# Tuning a minibinder against a YqeY-like protein

Target, a YqeY-like protein: MIYMNLKEQLMADFKQALKDRDETAKNTISLARAAVKQYEVDHREELDDAGIQTLLQKQVKMRNDALSDFEKAGRQDLIDAYKSEIAILKKYLPEQLSTEKIAEIVRETAASMGIEGGKENMGKLMGAVMGKTKGLADGNEVRKQVMAFLG

Starting binder, 72 residues: SLAAIIFALRRQRDRTIQQIDEIVLEMEEGGGSSEESEKELEDLYKELIKNQRALRKLIDEFEDEEEEEEED

Co-folded model of the target and the binder:
Amino acid sequence: MIYMNLKEQLMADFKQALKDRDETAKNTISLARAAVKQYEVDHREELDDAGIQTLLQKQVKMRNDALSDFEKAGRQDLIDAYKSEIAILKKYLPEQLSTEKIAEIVRETAASMGIEGGKENMGKLMGAVMGKTKGLADGNEVRKQVMAFLG
Amino acid sequence: SLAAIIFALRRQRDRTIQQIDEIVLEMEEGGGSSEESEKELEDLYKELIKNQRALRKLIDEFEDEEEEEEED
């Protein structure tokens, strides 16, 4: 039985990006591999898939944070580059739920619980929705959608 | 400007990555590594990490400034 972890997948994808002459993918994957290696050397441990994903999430966050500055500066080349790099990195991360999908889950969950609104239901509904979105949504975004539903 | 500094750091990043990639490919195709190649790779990883820390610090500083403006 053959099992490929994220480290092995990153190496395979690096080689594929080289074959495809996809410079953006090659560089993004190489940077990810370097971050993993640096962490493992610094902490004298081997990262599992979850640890690798944590490092990749930081790289995505850094790029998202920078996009507004590039928009203010009018640097479309940097905006395009960062958006492409984010898309590449997200391949290795669980797909995060959109705001619209979270709102849909809130509505569906509330209906299943017989909740139509009311701030007194915040704890019940929030807990149920957090359980359904575990690992796929930011807790602050879930809270915003639950609050918007309950009015 | 912040964007100009980020652009320069990204160019430096990519140059370092290119050197790393050449060594990694040679190791993969040659079926192993040498003590010299591993040392060179380690030095390049350290250089890349310094670059990434500088980028992260700049982005974090800008993020903090924007959060304050939104709250006000």

The binder lays two helices across a mostly helical site. The target offers hydrophobic side chains, including F14, L18, L31 and F70, among charged ones such as K15, K26 and E85. All structures and binding effects here are computed, not measured.

## Variant 1

What does F7Y+D14I+L48Q+F62W do to the starting design?

Prediction: Computed affinity falls sharply, and no reliable pose emerges. Originally, binder L48 rests on target L31 and binder F62 on target D69, while the other two positions only graze the site. Polar glutamine may suit the leucine contact poorly, but no mutation is isolated.

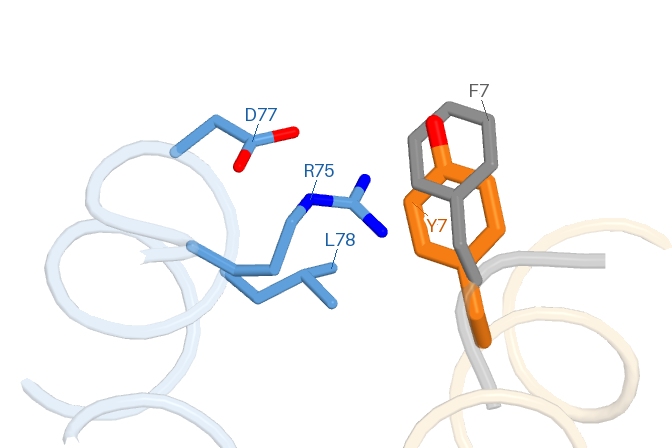
F7Y near target R75, D77 and L78, with the old side chain gray, the new one orange and target residues blue. Each close-up shows one of several predicted models, with close polar atoms joined by dashes; some don't hold up in repeat predictions, and the text doesn't count them.

## Variant 2

How does A3L+V24D+L55V+I59Q fare?

Prediction: Modelled affinity is about unchanged, so the start remains the running best. Binder L3 adds contact with target F70, binder D24 forms a salt bridge with target R33, and binder Q59 hydrogen-bonds to target Y82 and the M62 backbone. Binder V55 only brushes the site. Packing lost by binder E28 and E63, or the cost of burying polar groups, may offset the gains.

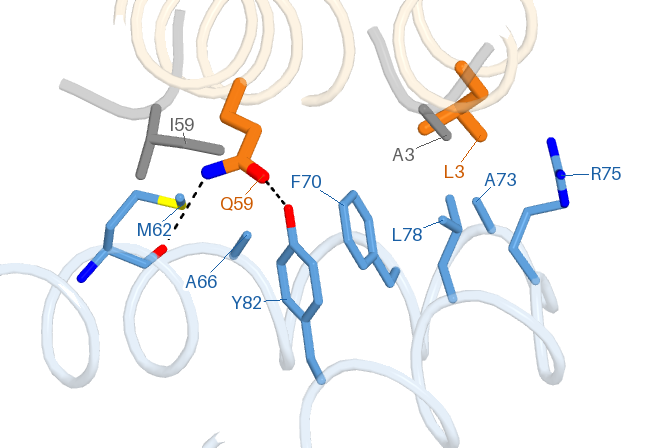
I59Q and A3L among target M62, A66, F70, R75 and Y82.

## Variant 3

What follows from D21N+L25D+L48A+I49A?

Prediction: Expected affinity falls steeply, leaving no dependable pose. Binder D21 had paired with target K26, while binder L25, L48 and I49 covered target F14, L18, L31 and Q38. Removing a salt bridge and so much nonpolar surface together plausibly undermines both helices' contacts.

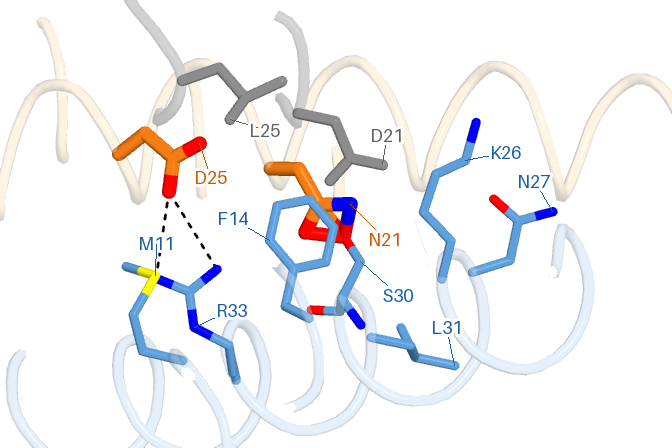
D21N and L25D beside target F14, K26 and S30.

## Variant 4

What happens with A3G+D14K+L25A+Y45F?

Prediction: There is a large fall in predicted affinity, and the binder cannot be placed with confidence. Alanine probably cannot replace binder L25 against target F14 and L18. Binder Y45, which lay on target A34 and K37, also loses its hydroxyl, and glycine may loosen the first helix.

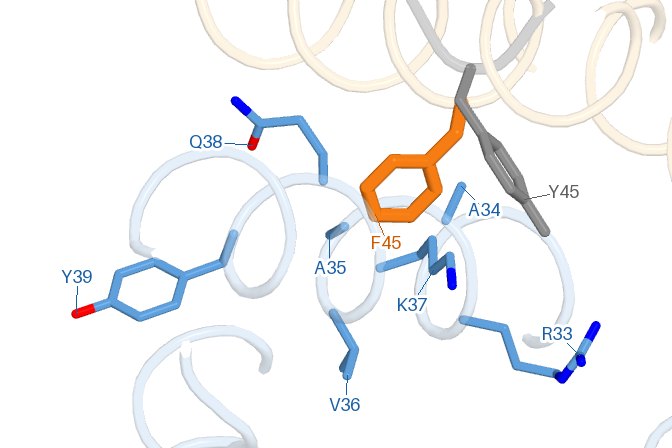
Y45F, overlaid on the earlier pose, near target R33, A34, K37 and Q38.

## Variant 5

Does Q18Y alone make a difference?

Prediction: Computed affinity holds roughly level, and the mutation is not kept. Binder Q18 hydrogen-bonded to target K26, whereas tyrosine finds no lasting partner. Binder I59 also slips off target M62. Neither contact seems essential.

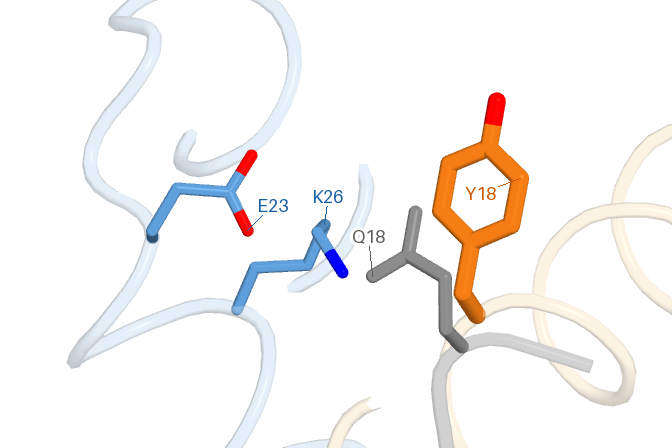
Q18Y beside target E23 and K26.

## Variant 6

Where does F7D+R10Y+Y45D+Q52Y lead?

Prediction: Modelled affinity falls far below the running best, with no trustworthy pose. Tyrosine cannot reproduce the salt bridge from binder R10 to target E85, and aspartate lacks the ring that binder Y45 laid on target A34 and K37. Either loss could matter, as could the accompanying mutations.

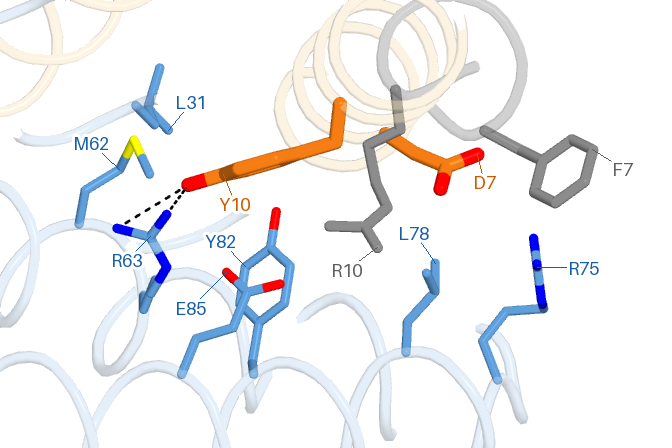
R10Y and F7D near target R75, L78, Y82 and E85.

## Variant 7

What is the effect of A3V+V24R+I49A+Q52R?

Prediction: Expected affinity falls heavily, and the pose becomes uncertain. Binder position 24 lies near target R33, so arginine there may be repelled. Binder I49 and Q52 had rested on target Q38 and L31, where a stub and a bulky cation might fit poorly.

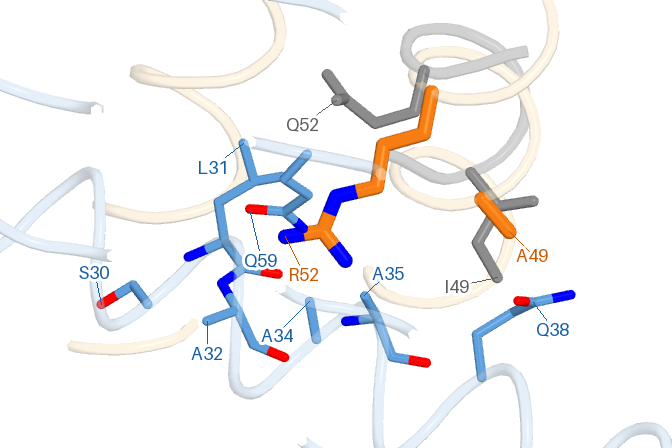
Q52R and I49A, overlaid on the earlier pose, near target L31, A34, A35 and Q38.

## Variant 8

How does A3E+D21Q+L25F+Q52I compare?

Prediction: A steep fall in computed affinity comes with no convincing pose. Glutamine removes the charge that binder D21 offered target K26, and phenylalanine may crowd target F14 and L18. Their separate effects are unknown.

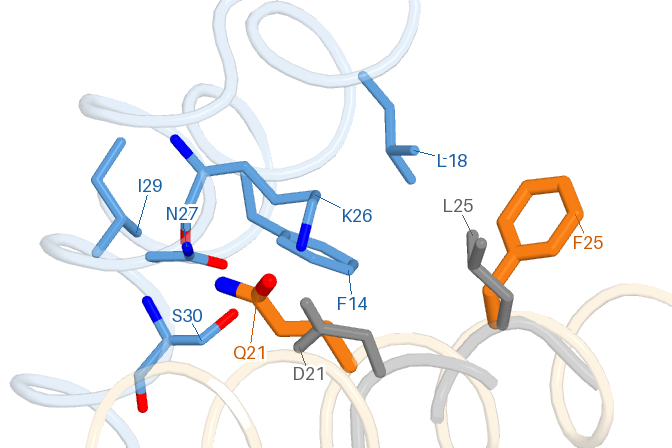
D21Q and L25F, overlaid on the earlier pose, beside target F14, L18, K26 and S30.

## Variant 9

What does the charge reversal R56E bring?

Prediction: Modelled affinity rises, making this the running best. On the second helix, binder R56 only skimmed target M62, while glutamate settles against it. Binder I59 loses its packing on that methionine, and binder E63 its packing on target D65. The shorter side chain may fit more easily, though these contacts do not fully explain the gain.

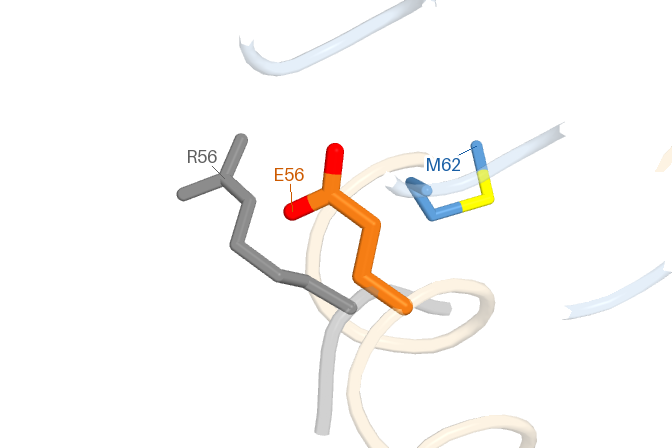
R56E beside target M62.

## Variant 10

With R56E carried forward, what does Q18L+D21V+E63Q+E66L do?

Prediction: Expected affinity falls sharply. Binder V21 lies against target F14, L18 and K26, but lacks aspartate's salt bridge to target K26 and hydrogen bond to target S30. Binder position 66 also loses its salt bridge to target K72. New contacts from binder I17, V24 and Y45 apparently cannot compensate.

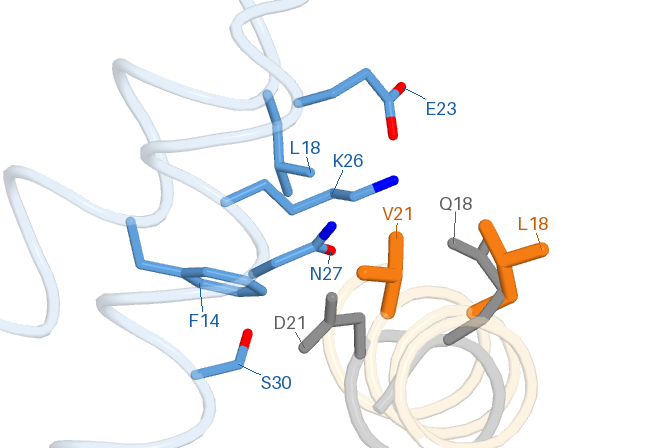
D21V and Q18L among target F14, L18, E23, K26 and S30.

## Variant 11

How does the interface respond to R10E?

Prediction: Computed affinity falls a long way. Binder R10 lay against target Y82 and formed a salt bridge with target E85. Glutamate hydrogen-bonds to the tyrosine but gives up the ion pair. This single mutation suggests that a long, positive side chain suits this acidic spot.

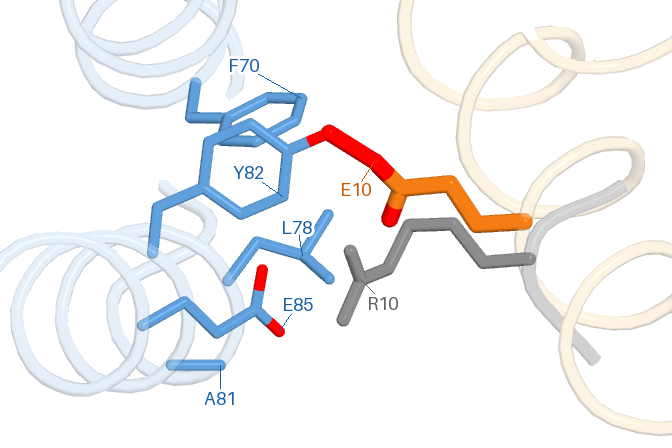
R10E near target L78, Y82 and E85.

## Variant 12

What comes of R10K+V24E+I59A+E66S?

Prediction: The fall in modelled affinity is large. Binder K10 stays positive but rests on target L78, no longer pairing with target E85. Binder E24 gains a salt bridge to target R33, binder A59 still meets target A66, and binder S66 has no stable contact. Arginine's reach may matter beyond its charge, although R10K is not tested alone.

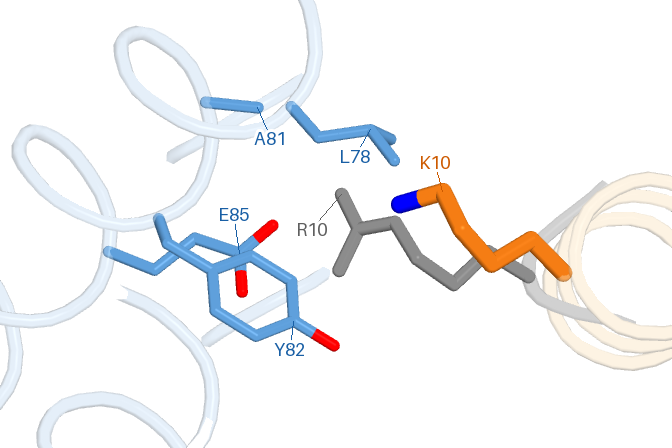
R10K near target L78, A81, Y82 and E85.

## Variant 13

What does E66A do by itself?

Prediction: Expected affinity scarcely moves, and the running best stands. Alanine removes both an attraction to target K72 and a likely repulsion from target D69, which may cancel. Binder A3 and I6 pick up packing on target R75 and L78 without a clear benefit.

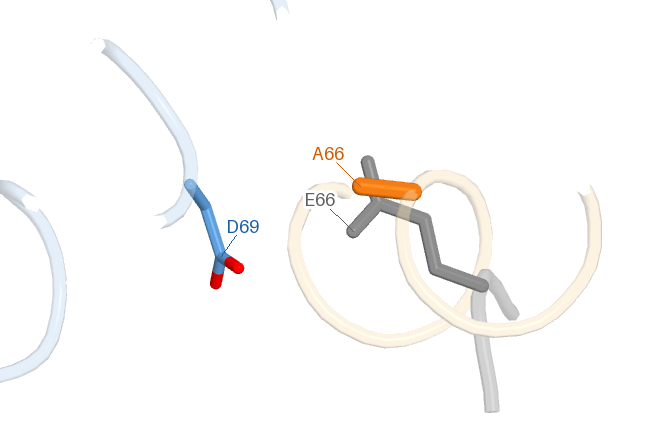
E66A beside target D69, with the old binder overlaid on the new pose.

## Variant 14

How does Y45L turn out?

Prediction: Computed affinity falls drastically, and no reliable pose remains. Binder Y45 spread its ring over target A34 and K37. Leucine is hydrophobic but shorter and branched, so this patch appears to need tyrosine's reach or flat face.

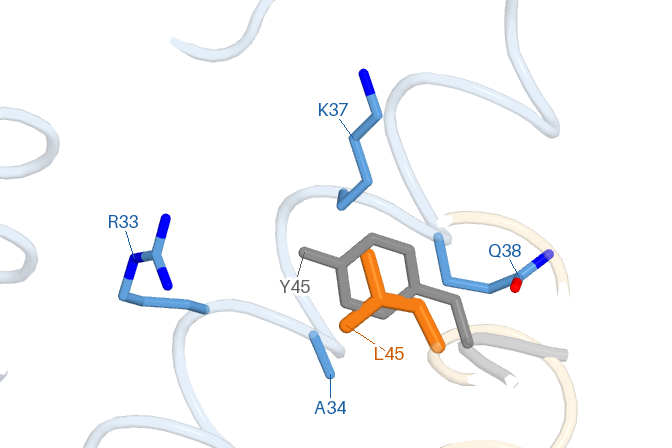
Y45L beside target R33, A34, K37 and Q38.

## Variant 15

What happens when D21N is made alone?

Prediction: Modelled affinity falls greatly. Asparagine keeps the contact with target F14 and the hydrogen bond to target S30, but loses both packing and the salt bridge with target K26. Since the side chains are similar in size, negative charge is probably what matters, consistent with the earlier glutamine and valine variants.

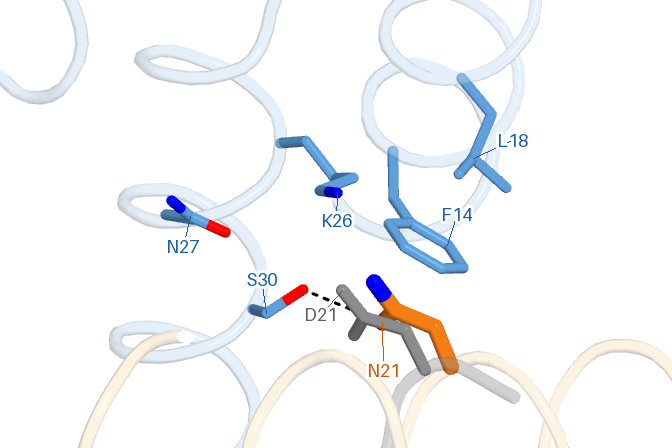
D21N among target F14, K26 and S30.

## Variant 16

What results from S37L+I59V+E63G+E71L?

Prediction: Expected affinity rises, and all four mutations join the running best. Binder position 59 shifts its packing from target A66 to F70, and glycine removes the charge that binder E63 held near target D65 and D69. Binder A3 and I6 gain packing on target R75 and L78, while neither new leucine makes lasting contact. Reduced repulsion and a better nonpolar fit are plausible causes, but no single mutation can be credited.

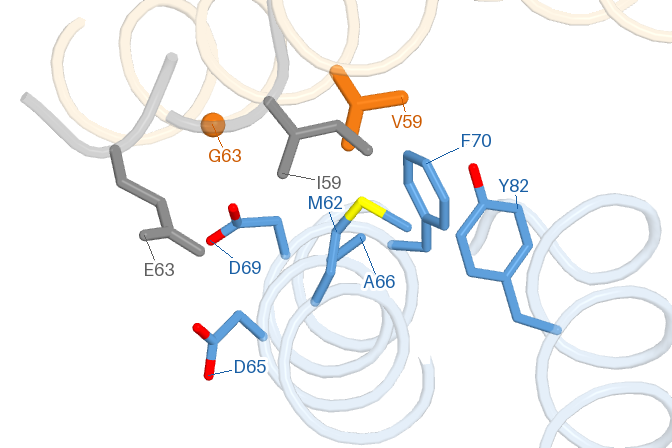
I59V and E63G near target D65, A66, D69 and F70.

## Variant 17

Does adding D60R change anything?

Prediction: Computed affinity stays about the same, so the mutation is left behind. Neither aspartate nor arginine at binder position 60 engages the target steadily, which probably explains the indifference to charge.

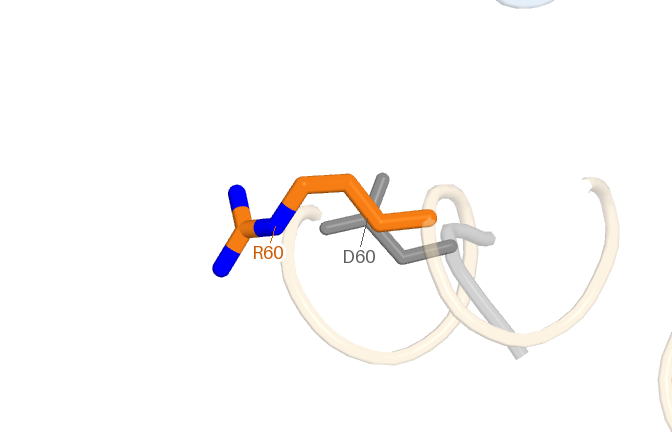
D60R, with no target residue close enough to draw.

## What does this target want from a binder?

The overall best is variant 16, carrying S37L+R56E+I59V+E63G+E71L. Its predicted affinity is far above the start's, and its interface is modelled with confidence.

Final sequence: SLAAIIFALRRQRDRTIQQIDEIVLEMEEGGGSSEELEKELEDLYKELIKNQRALEKLVDEFGDEEEEEELD

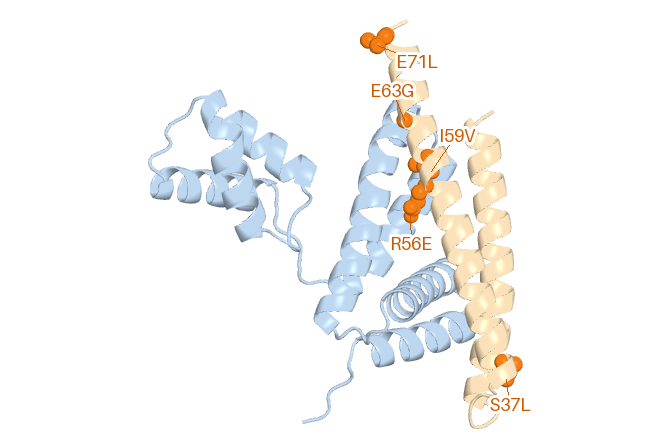
The final complex, with the target pale blue, the binder pale orange and side chains that differ from the start as orange spheres.

On the binder's first helix, the predictions favor arginine at 10 for target E85 and Y82, and aspartate at 21 for target K26 and S30. On the second, they favor tyrosine at 45 over target A34 and K37, and glutamate rather than arginine at 56 beside target M62. Single mutations support each choice.

Less direct evidence favors keeping binder L25 against target F14 and L18, and binder L48 and I49 against target L31 and Q38. It also supports a compact hydrophobic residue at binder position 59 and no acid at 63.

The predictions argue against neutralizing binder D21, reversing the charge of binder R10 or swapping binder Y45 for leucine. Extra contacts alone promise little: neither variant that gains a salt bridge to target R33 improves predicted affinity.